# Side-chain choices for a nanobody against a Suppressor of fused-like protein

This site on a Suppressor of fused-like domain-containing protein from Bacillales posed a mixed chemical problem: a binder had to cover aromatic and aliphatic side chains while satisfying the charged groups among them. All structures and outcomes here are a structural model's predictions, plausible but unconfirmed by experiment.

Target sequence: MSNQEVSPSGIPIYHHEAKERDIDFAVGDEAAIQRITTHVEQHIGPVTNVFHELVSDRVHLDILLVPPTPRRNYYTLVTCGMSNLPMTVPEGAENFRYAELMLCLPPSWAVTEEAFRKEEHYWPVRMLKTLARLPHDYGTWLYHAHTIPNGDPAQPYARSTKLAGMLVELPTIVDDPHAFFTLNMEPGKAVHFFTLIPLYAEEMNLKLTQGTEALLEKLAQAGVNELVQPDRKNVAKKKWFGLF

Starting nanobody: QVQLVETGGGLVQPGGSLRLSCTASGFRFRYFTMNWVRQAPGKGLEWLSGIIGTLSKAYYADSVKGRFTISRDNAKNTLYLQMNSLQPDDTAVYFCAKRGTREGGPTWLQLLDIWGQGTQVTVSS

Structure prediction before any mutation:
């Protein structure tokens, strides 16, 4: 239902942006937040900060922050709220309807609210939030080995990097990835924690031209994991020195 | 030369057990979710269980949960299904299948790209 309002200049205001009518406040969000936070603290570490959304469409989405320690010398960021709605999965894939997303940042990354006003620091958080909504916005799902380019054609996430897309992967650098990957929320609801690995445009093209196995093998051989490195080796580029 | 080969089927009495094996070749086994699917006589395909590659995290259909155990040995490129407490309605051809790389499709079964030939399991007195 759209109320046709007119701006001061007489141009119709389309209430298709009336997102307030489409906002779906999930019942029991507090209990889900507590379960997800507890799961992150049990398997990764204390959550010392939460990046809250003040206005949310479709889902209320927070980003949980676990700071570095000497043993785990990286930040870990985990979404909390993506799993309040089921993704649209293929029939028979109901085990994978609910997910949260995560990635890790170097300890030198600026993770303050002030720093996040600059895209060179904010893009990982922005992409966690964007991809957590993508399945709900487009009626689709995220699963292991899916790739999501940053636009068409894919564009770098910030001036400071050429990374231009995301790979959905399984957790690897947490202490017990098997135990962390699945939170059994209640009967019939398991939440799976996928990682996001930023990719170069050439790496996504490698998947298209040579297949997923080729990309995953090259990433593994280069030691690429959920720790974001904005200038890491592009595994899709040949080492031409070895050819000459 | 991607290939999946099932073994271990046979005749078993009700309440008995069998262990199926599936040997994979021609692809990097550890990267892919592997699945067991069965087809009872005159019936459609029924997904039973899957196991995620590097994590070895297992998932089951309700019809077999608690009775069947999926496992994998990534070093041997081999998938297993331990079937306990077998009943006559478990009689079927059992297939090993690899989750493909296609991101969309209407059913999970349609996302399985490589299938073995199947092995017959018959549960009968």

Numbering runs sequentially along each chain, without an antibody scheme. Each variant was made from, and compared with, the best design so far, called the reference.

## 1. R99N + T107S

In CDR3, R99 lay against target Y143, and T107 against target E91. Replacing both greatly reduced predicted binding. The variant could not be placed reliably, so its contacts were unknown. Both side chains became shorter and may have lost packing, but their effects could not be separated here.

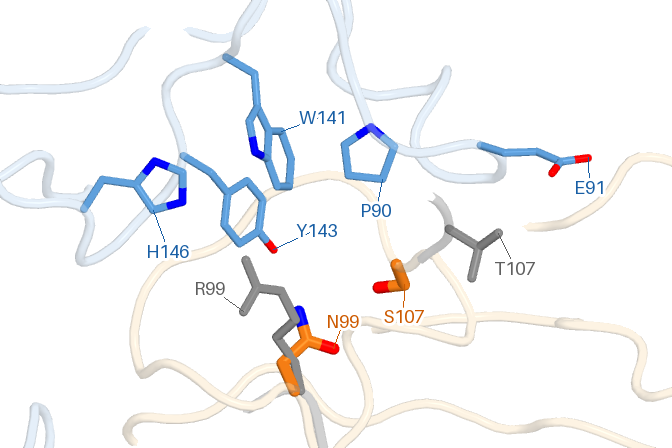
R99N + T107S overlaid on the reference pose near target E91 and Y143, with old side chains gray, new ones orange and target residues blue. Throughout, dashed lines are the polar contacts of just the one model drawn; a bond that most other predictions lack is treated as absent in the text.

## 2. Y31F + W108I

Y31 in CDR1 touched target L216 and hydrogen-bonded to E217. W108 in CDR3 covered target G92, A93, W141 and Y143, with a backbone hydrogen bond to E91. The variant was a better predicted binder and became the reference.

F31 lost the hydrogen bond but rested against target E213, L216 and E217. I108 kept only the backbone bond and the G92 contact, while binder R99 gained a hydrogen bond to target H146. Apparently neither the hydroxyl nor the indole was essential, though either replacement could have supplied the gain.

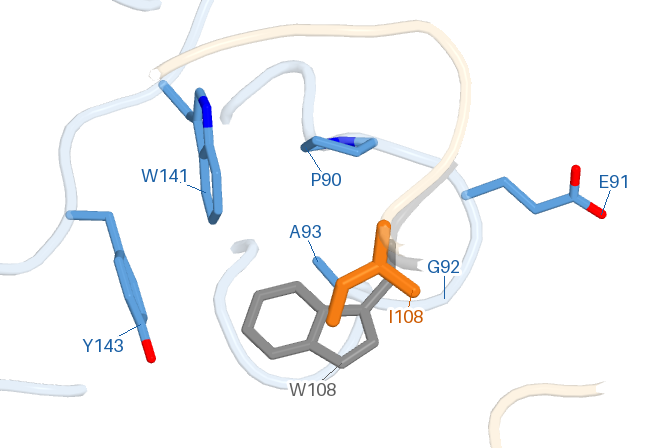
W108I beside target E91, G92, A93, W141 and Y143.

## 3. R28Y + Y59W

R28 in CDR1 formed a salt bridge with target E217 and a backbone hydrogen bond to E213. Y59 in CDR2 touched target N95, F96 and H192. By the score, this variant was far inferior, and no dependable complex emerged. Lost charge pairing, crowding by tryptophan, or both could have been responsible.

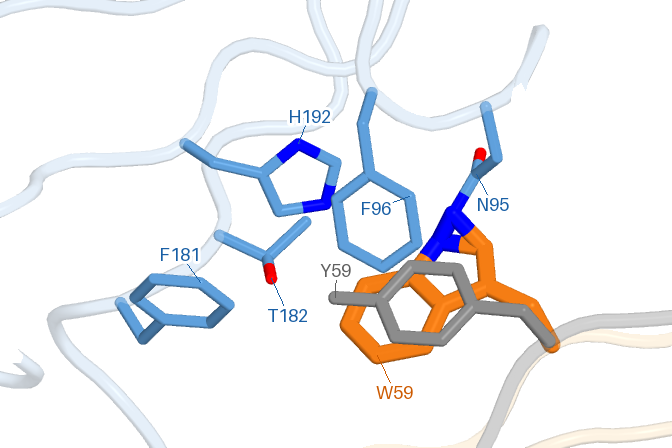
Y59W near target N95, F96 and H192.

## 4. R28H

Here only the arginine paired with target E217 was replaced. Predicted binding was sharply reduced. H28 hydrogen-bonded to target E213 and E217, but the salt bridge disappeared, as did hydrogen bonds from binder T101 and E103 to target T212 and H146. A mostly neutral ring probably substituted poorly for a long cation beside two glutamates, which would also fit R28Y.

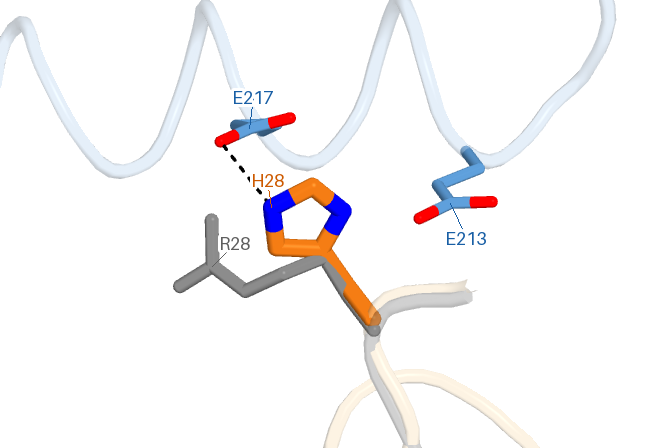
R28H beside target E213 and E217.

## 5. T101D

T101 in CDR3 hydrogen-bonded to the backbone and side chain of target T212. Aspartate greatly improved predicted binding and was carried forward.

D101 kept both bonds and added packing against T212, while binder R99 gained contact with target W141. A carboxylate may accept stronger hydrogen bonds than a hydroxyl. Nearby target K207 could also have favored the charge, although D101 formed no salt bridge with it.

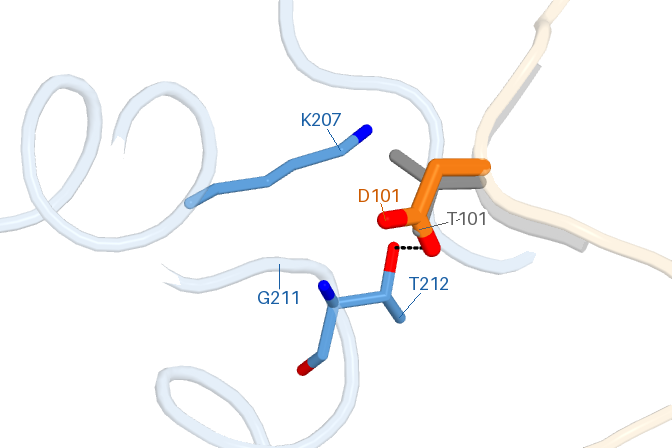
T101D with target K207, G211 and T212.

## 6. R99Q + T107S

R99 now touched target W141 and Y143 and hydrogen-bonded to H146; T107 still met target E91. Predicted binding was essentially unchanged, and the reference stayed. Q99 only grazed Y143, and S107 scarcely reached target P90 and E91. The old contacts therefore seemed dispensable, casting suspicion on asparagine in variant 1, although the background differed.

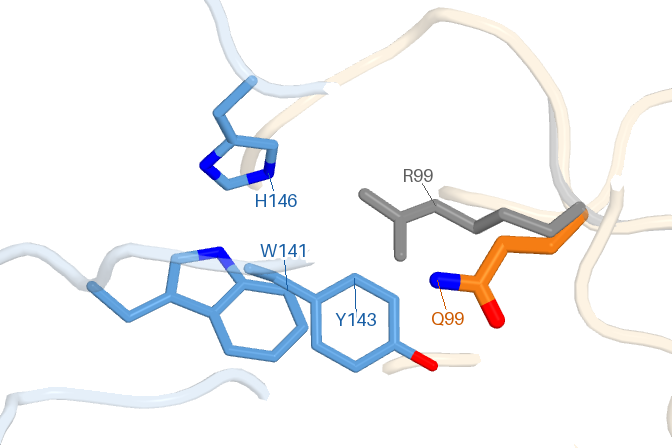
R99Q near target W141, Y143 and H146.

## 7. R99S

Serine replaced the same arginine beside target W141, Y143 and H146. The result was a much poorer predicted binder, with no trustworthy placement. Since glutamine had been tolerated, lost side-chain volume was a likelier cause than lost charge.

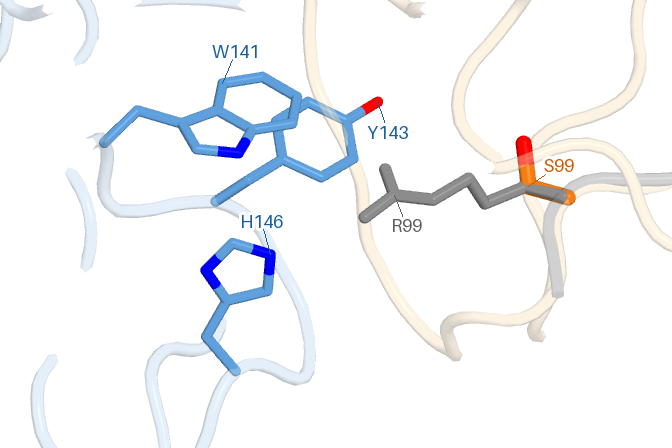
R99S overlaid on the reference pose beside target W141, Y143 and H146.

## 8. L55F + T107F

L55 in CDR2 sat against a hydrophobic patch of target L170, P177 and F181, while T107 touched target E91. Predicted binding was greatly reduced, and the binding geometry was uncertain. Either phenyl ring might have been too bulky for its surroundings.

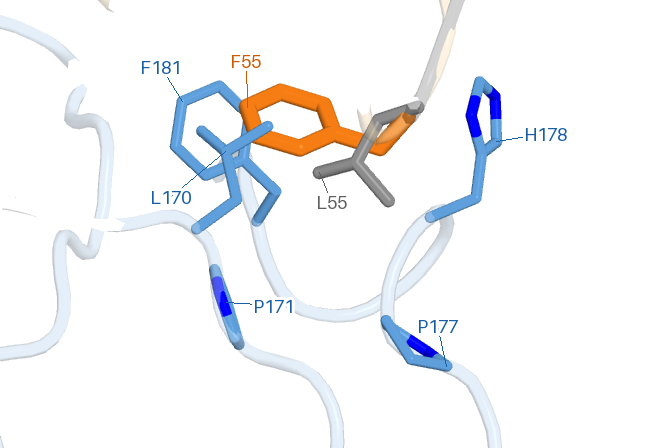
L55F superimposed on the reference pose near target L170, P177 and F181.

## 9. F32E + L55N

F32 in CDR1 contacted target T212 and E213, and L55 occupied the hydrophobic patch. This pair proved far inferior by the score and gave no reliable complex. Glutamate may have been repelled by target E213, and asparagine would have brought a polar amide to a nonpolar surface; neither effect was isolated.

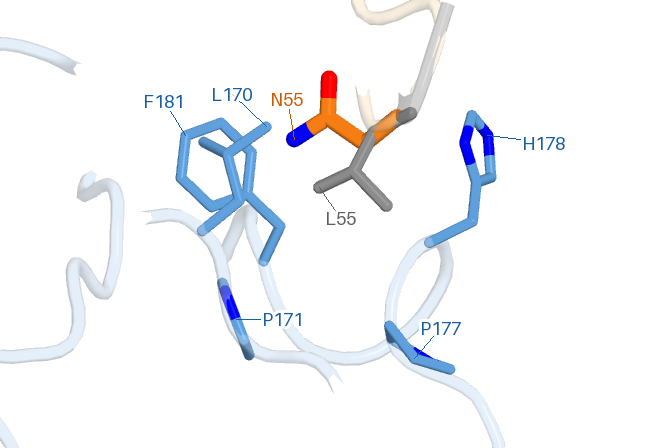
L55N laid onto the reference pose beside target L170, P177 and F181.

## 10. R99M

Methionine replaced the arginine spanning target W141, Y143 and H146. Predicted binding stayed about the same, so R99 was retained. M99 kept only the Y143 contact, again suggesting that a sufficiently large side chain needed neither the charge nor the hydrogen bond.

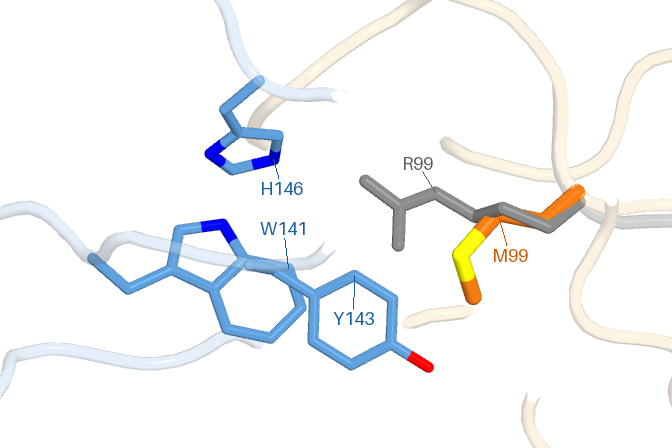
R99M with target W141, Y143 and H146.

## 11. Y59R + R99N

Y59 lay against target N95 and F96 and hydrogen-bonded to Y143, which binder R99 also touched. Together the replacements made a far poorer predicted binder whose position could not be established. Losing the aromatic ring may have mattered, but N99 had already accompanied one large loss, so Y59R could not be judged separately.

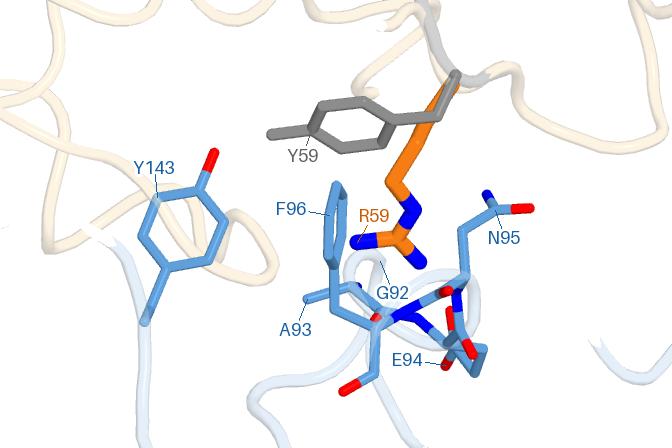
Y59R overlaid on the reference pose near target N95, F96 and Y143.

## 12. F31K

F31 rested on target E213, L216 and E217. Lysine reduced predicted binding severely, leaving no credible arrangement to inspect. Despite the neighboring glutamates, this position seemed to favor a ring, whether phenylalanine or tyrosine, against the helix at L216.

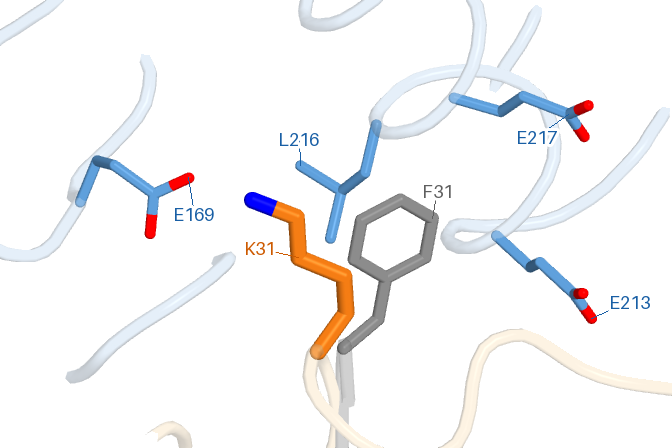
F31K beside target E213, L216 and E217.

## 13. F32A + T107S

F32 touched target T212 and E213, and T107 touched target E91. The variant was superior by the score and became the reference.

A32 kept the E213 contact, while S107 only brushed the target. Binder R28, F31 and I52 gained contacts with target A214, A220 and H144, respectively, although hydrogen bonds from binder R28 and T33 were lost. Removing the ring perhaps let CDR1 settle differently against the helix, but F32A was never tested alone.

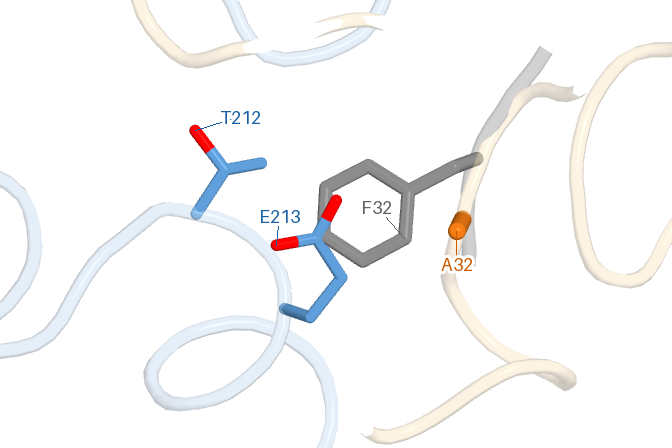
F32A next to target T212 and E213.

## 14. R99H

In this reference, R99 contacted target Y143 and hydrogen-bonded to the backbone of H144. Histidine left predicted binding practically unchanged and was not adopted. H99 preserved the Y143 contact, and binder K98 gained packing against target E213. Like glutamine and methionine, histidine probably filled enough space.

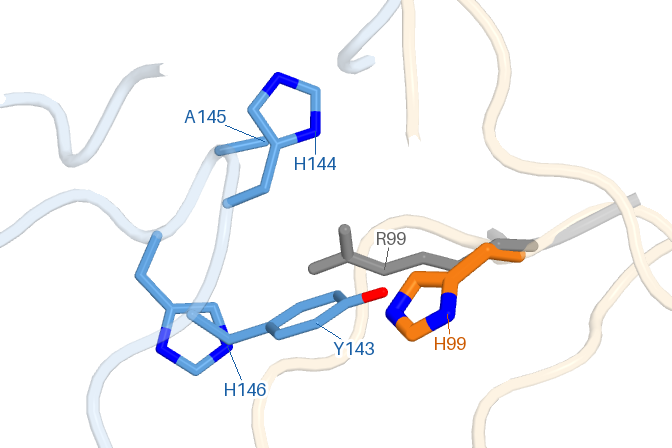
R99H near target Y143, H144 and H146.

## 15. G104V + G105I

These CDR3 glycines made only glancing contact with target W141 and P90, respectively. With both replaced, predicted binding was reduced. V104 reached target I11 and I105 met P90, but backbone hydrogen bonds from binder Y60 to target N95 and from binder E103 to target H146 disappeared. Branched side chains may have distorted a loop that relied on glycine's flexibility.

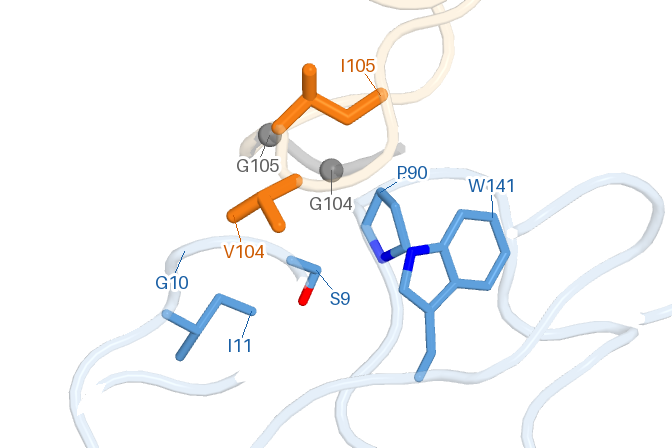
G104V + G105I with target I11, P90 and W141.

## 16. T33Y + K57H

T33 in CDR1 lay just within reach of target Y143 and H144, while K57 in CDR2 leaned on target H178 and F181. The variant was a poorer predicted binder. Y33 gained packing and a hydrogen bond with Y143, and H57 kept both partners. However, binder I52, L55 and Y60 lost interactions with target H144, H178 and N95, respectively, suggesting a poorer fit around CDR2.

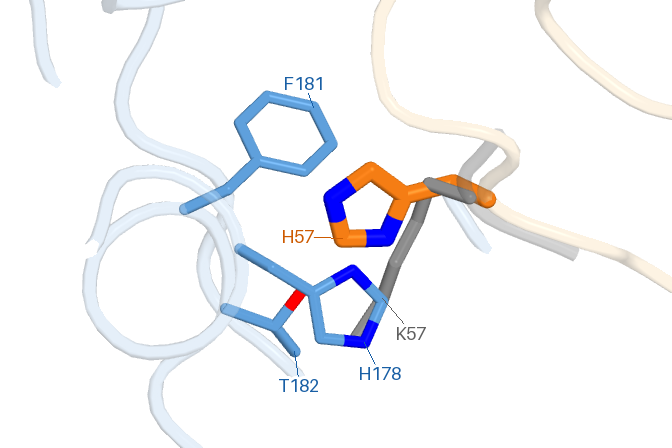
K57H beside target H178, F181 and T182.

## The resulting design and the site's preferences

Variant 13 was the best overall. Carrying Y31F + F32A + T101D + T107S + W108I, it was a far better predicted binder than the start.

Final sequence: QVQLVETGGGLVQPGGSLRLSCTASGFRFRFATMNWVRQAPGKGLEWLSGIIGTLSKAYYADSVKGRFTISRDNAKNTLYLQMNSLQPDDTAVYFCAKRGDREGGPSILQLLDIWGQGTQVTVSS

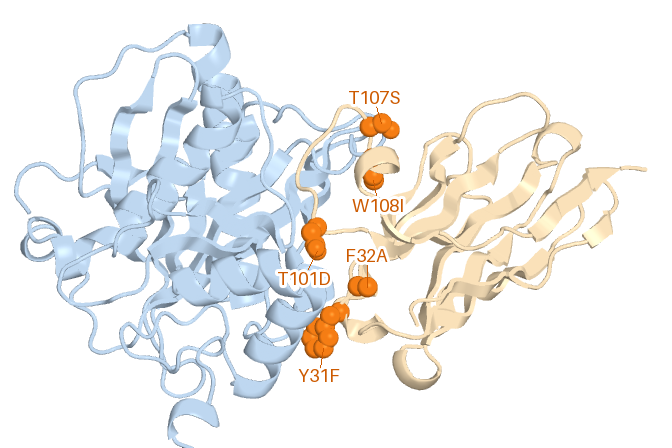
The final complex, with the target pale blue, the binder pale orange and side chains differing from the start as orange spheres.

The predictions favored arginine at binder position 28 for target E217, an aromatic ring at 31 against target L216, and aspartate at 101 for target T212, the only isolated improvement. In the modelled complex, nonpolar I52 and L55 covered the target surface around F96, L170 and F181, with Y59 alongside. Binder E103 paired with target K207, and the backbones at 106 and 108 bonded to target E91. Binder positions 52, 103 and 106 were never varied.

Small residues were accommodated at 32 and 107, whereas 99 accepted arginine, glutamine, methionine or histidine. The predictions argued against serine and probably asparagine at 99, loss of charge at 28, and lysine at 31. On the weaker evidence of paired replacements, they also disfavored an acid at 32, polarity at 55, branching at 104 and 105, and added bulk at 33, 55, 59 or 107.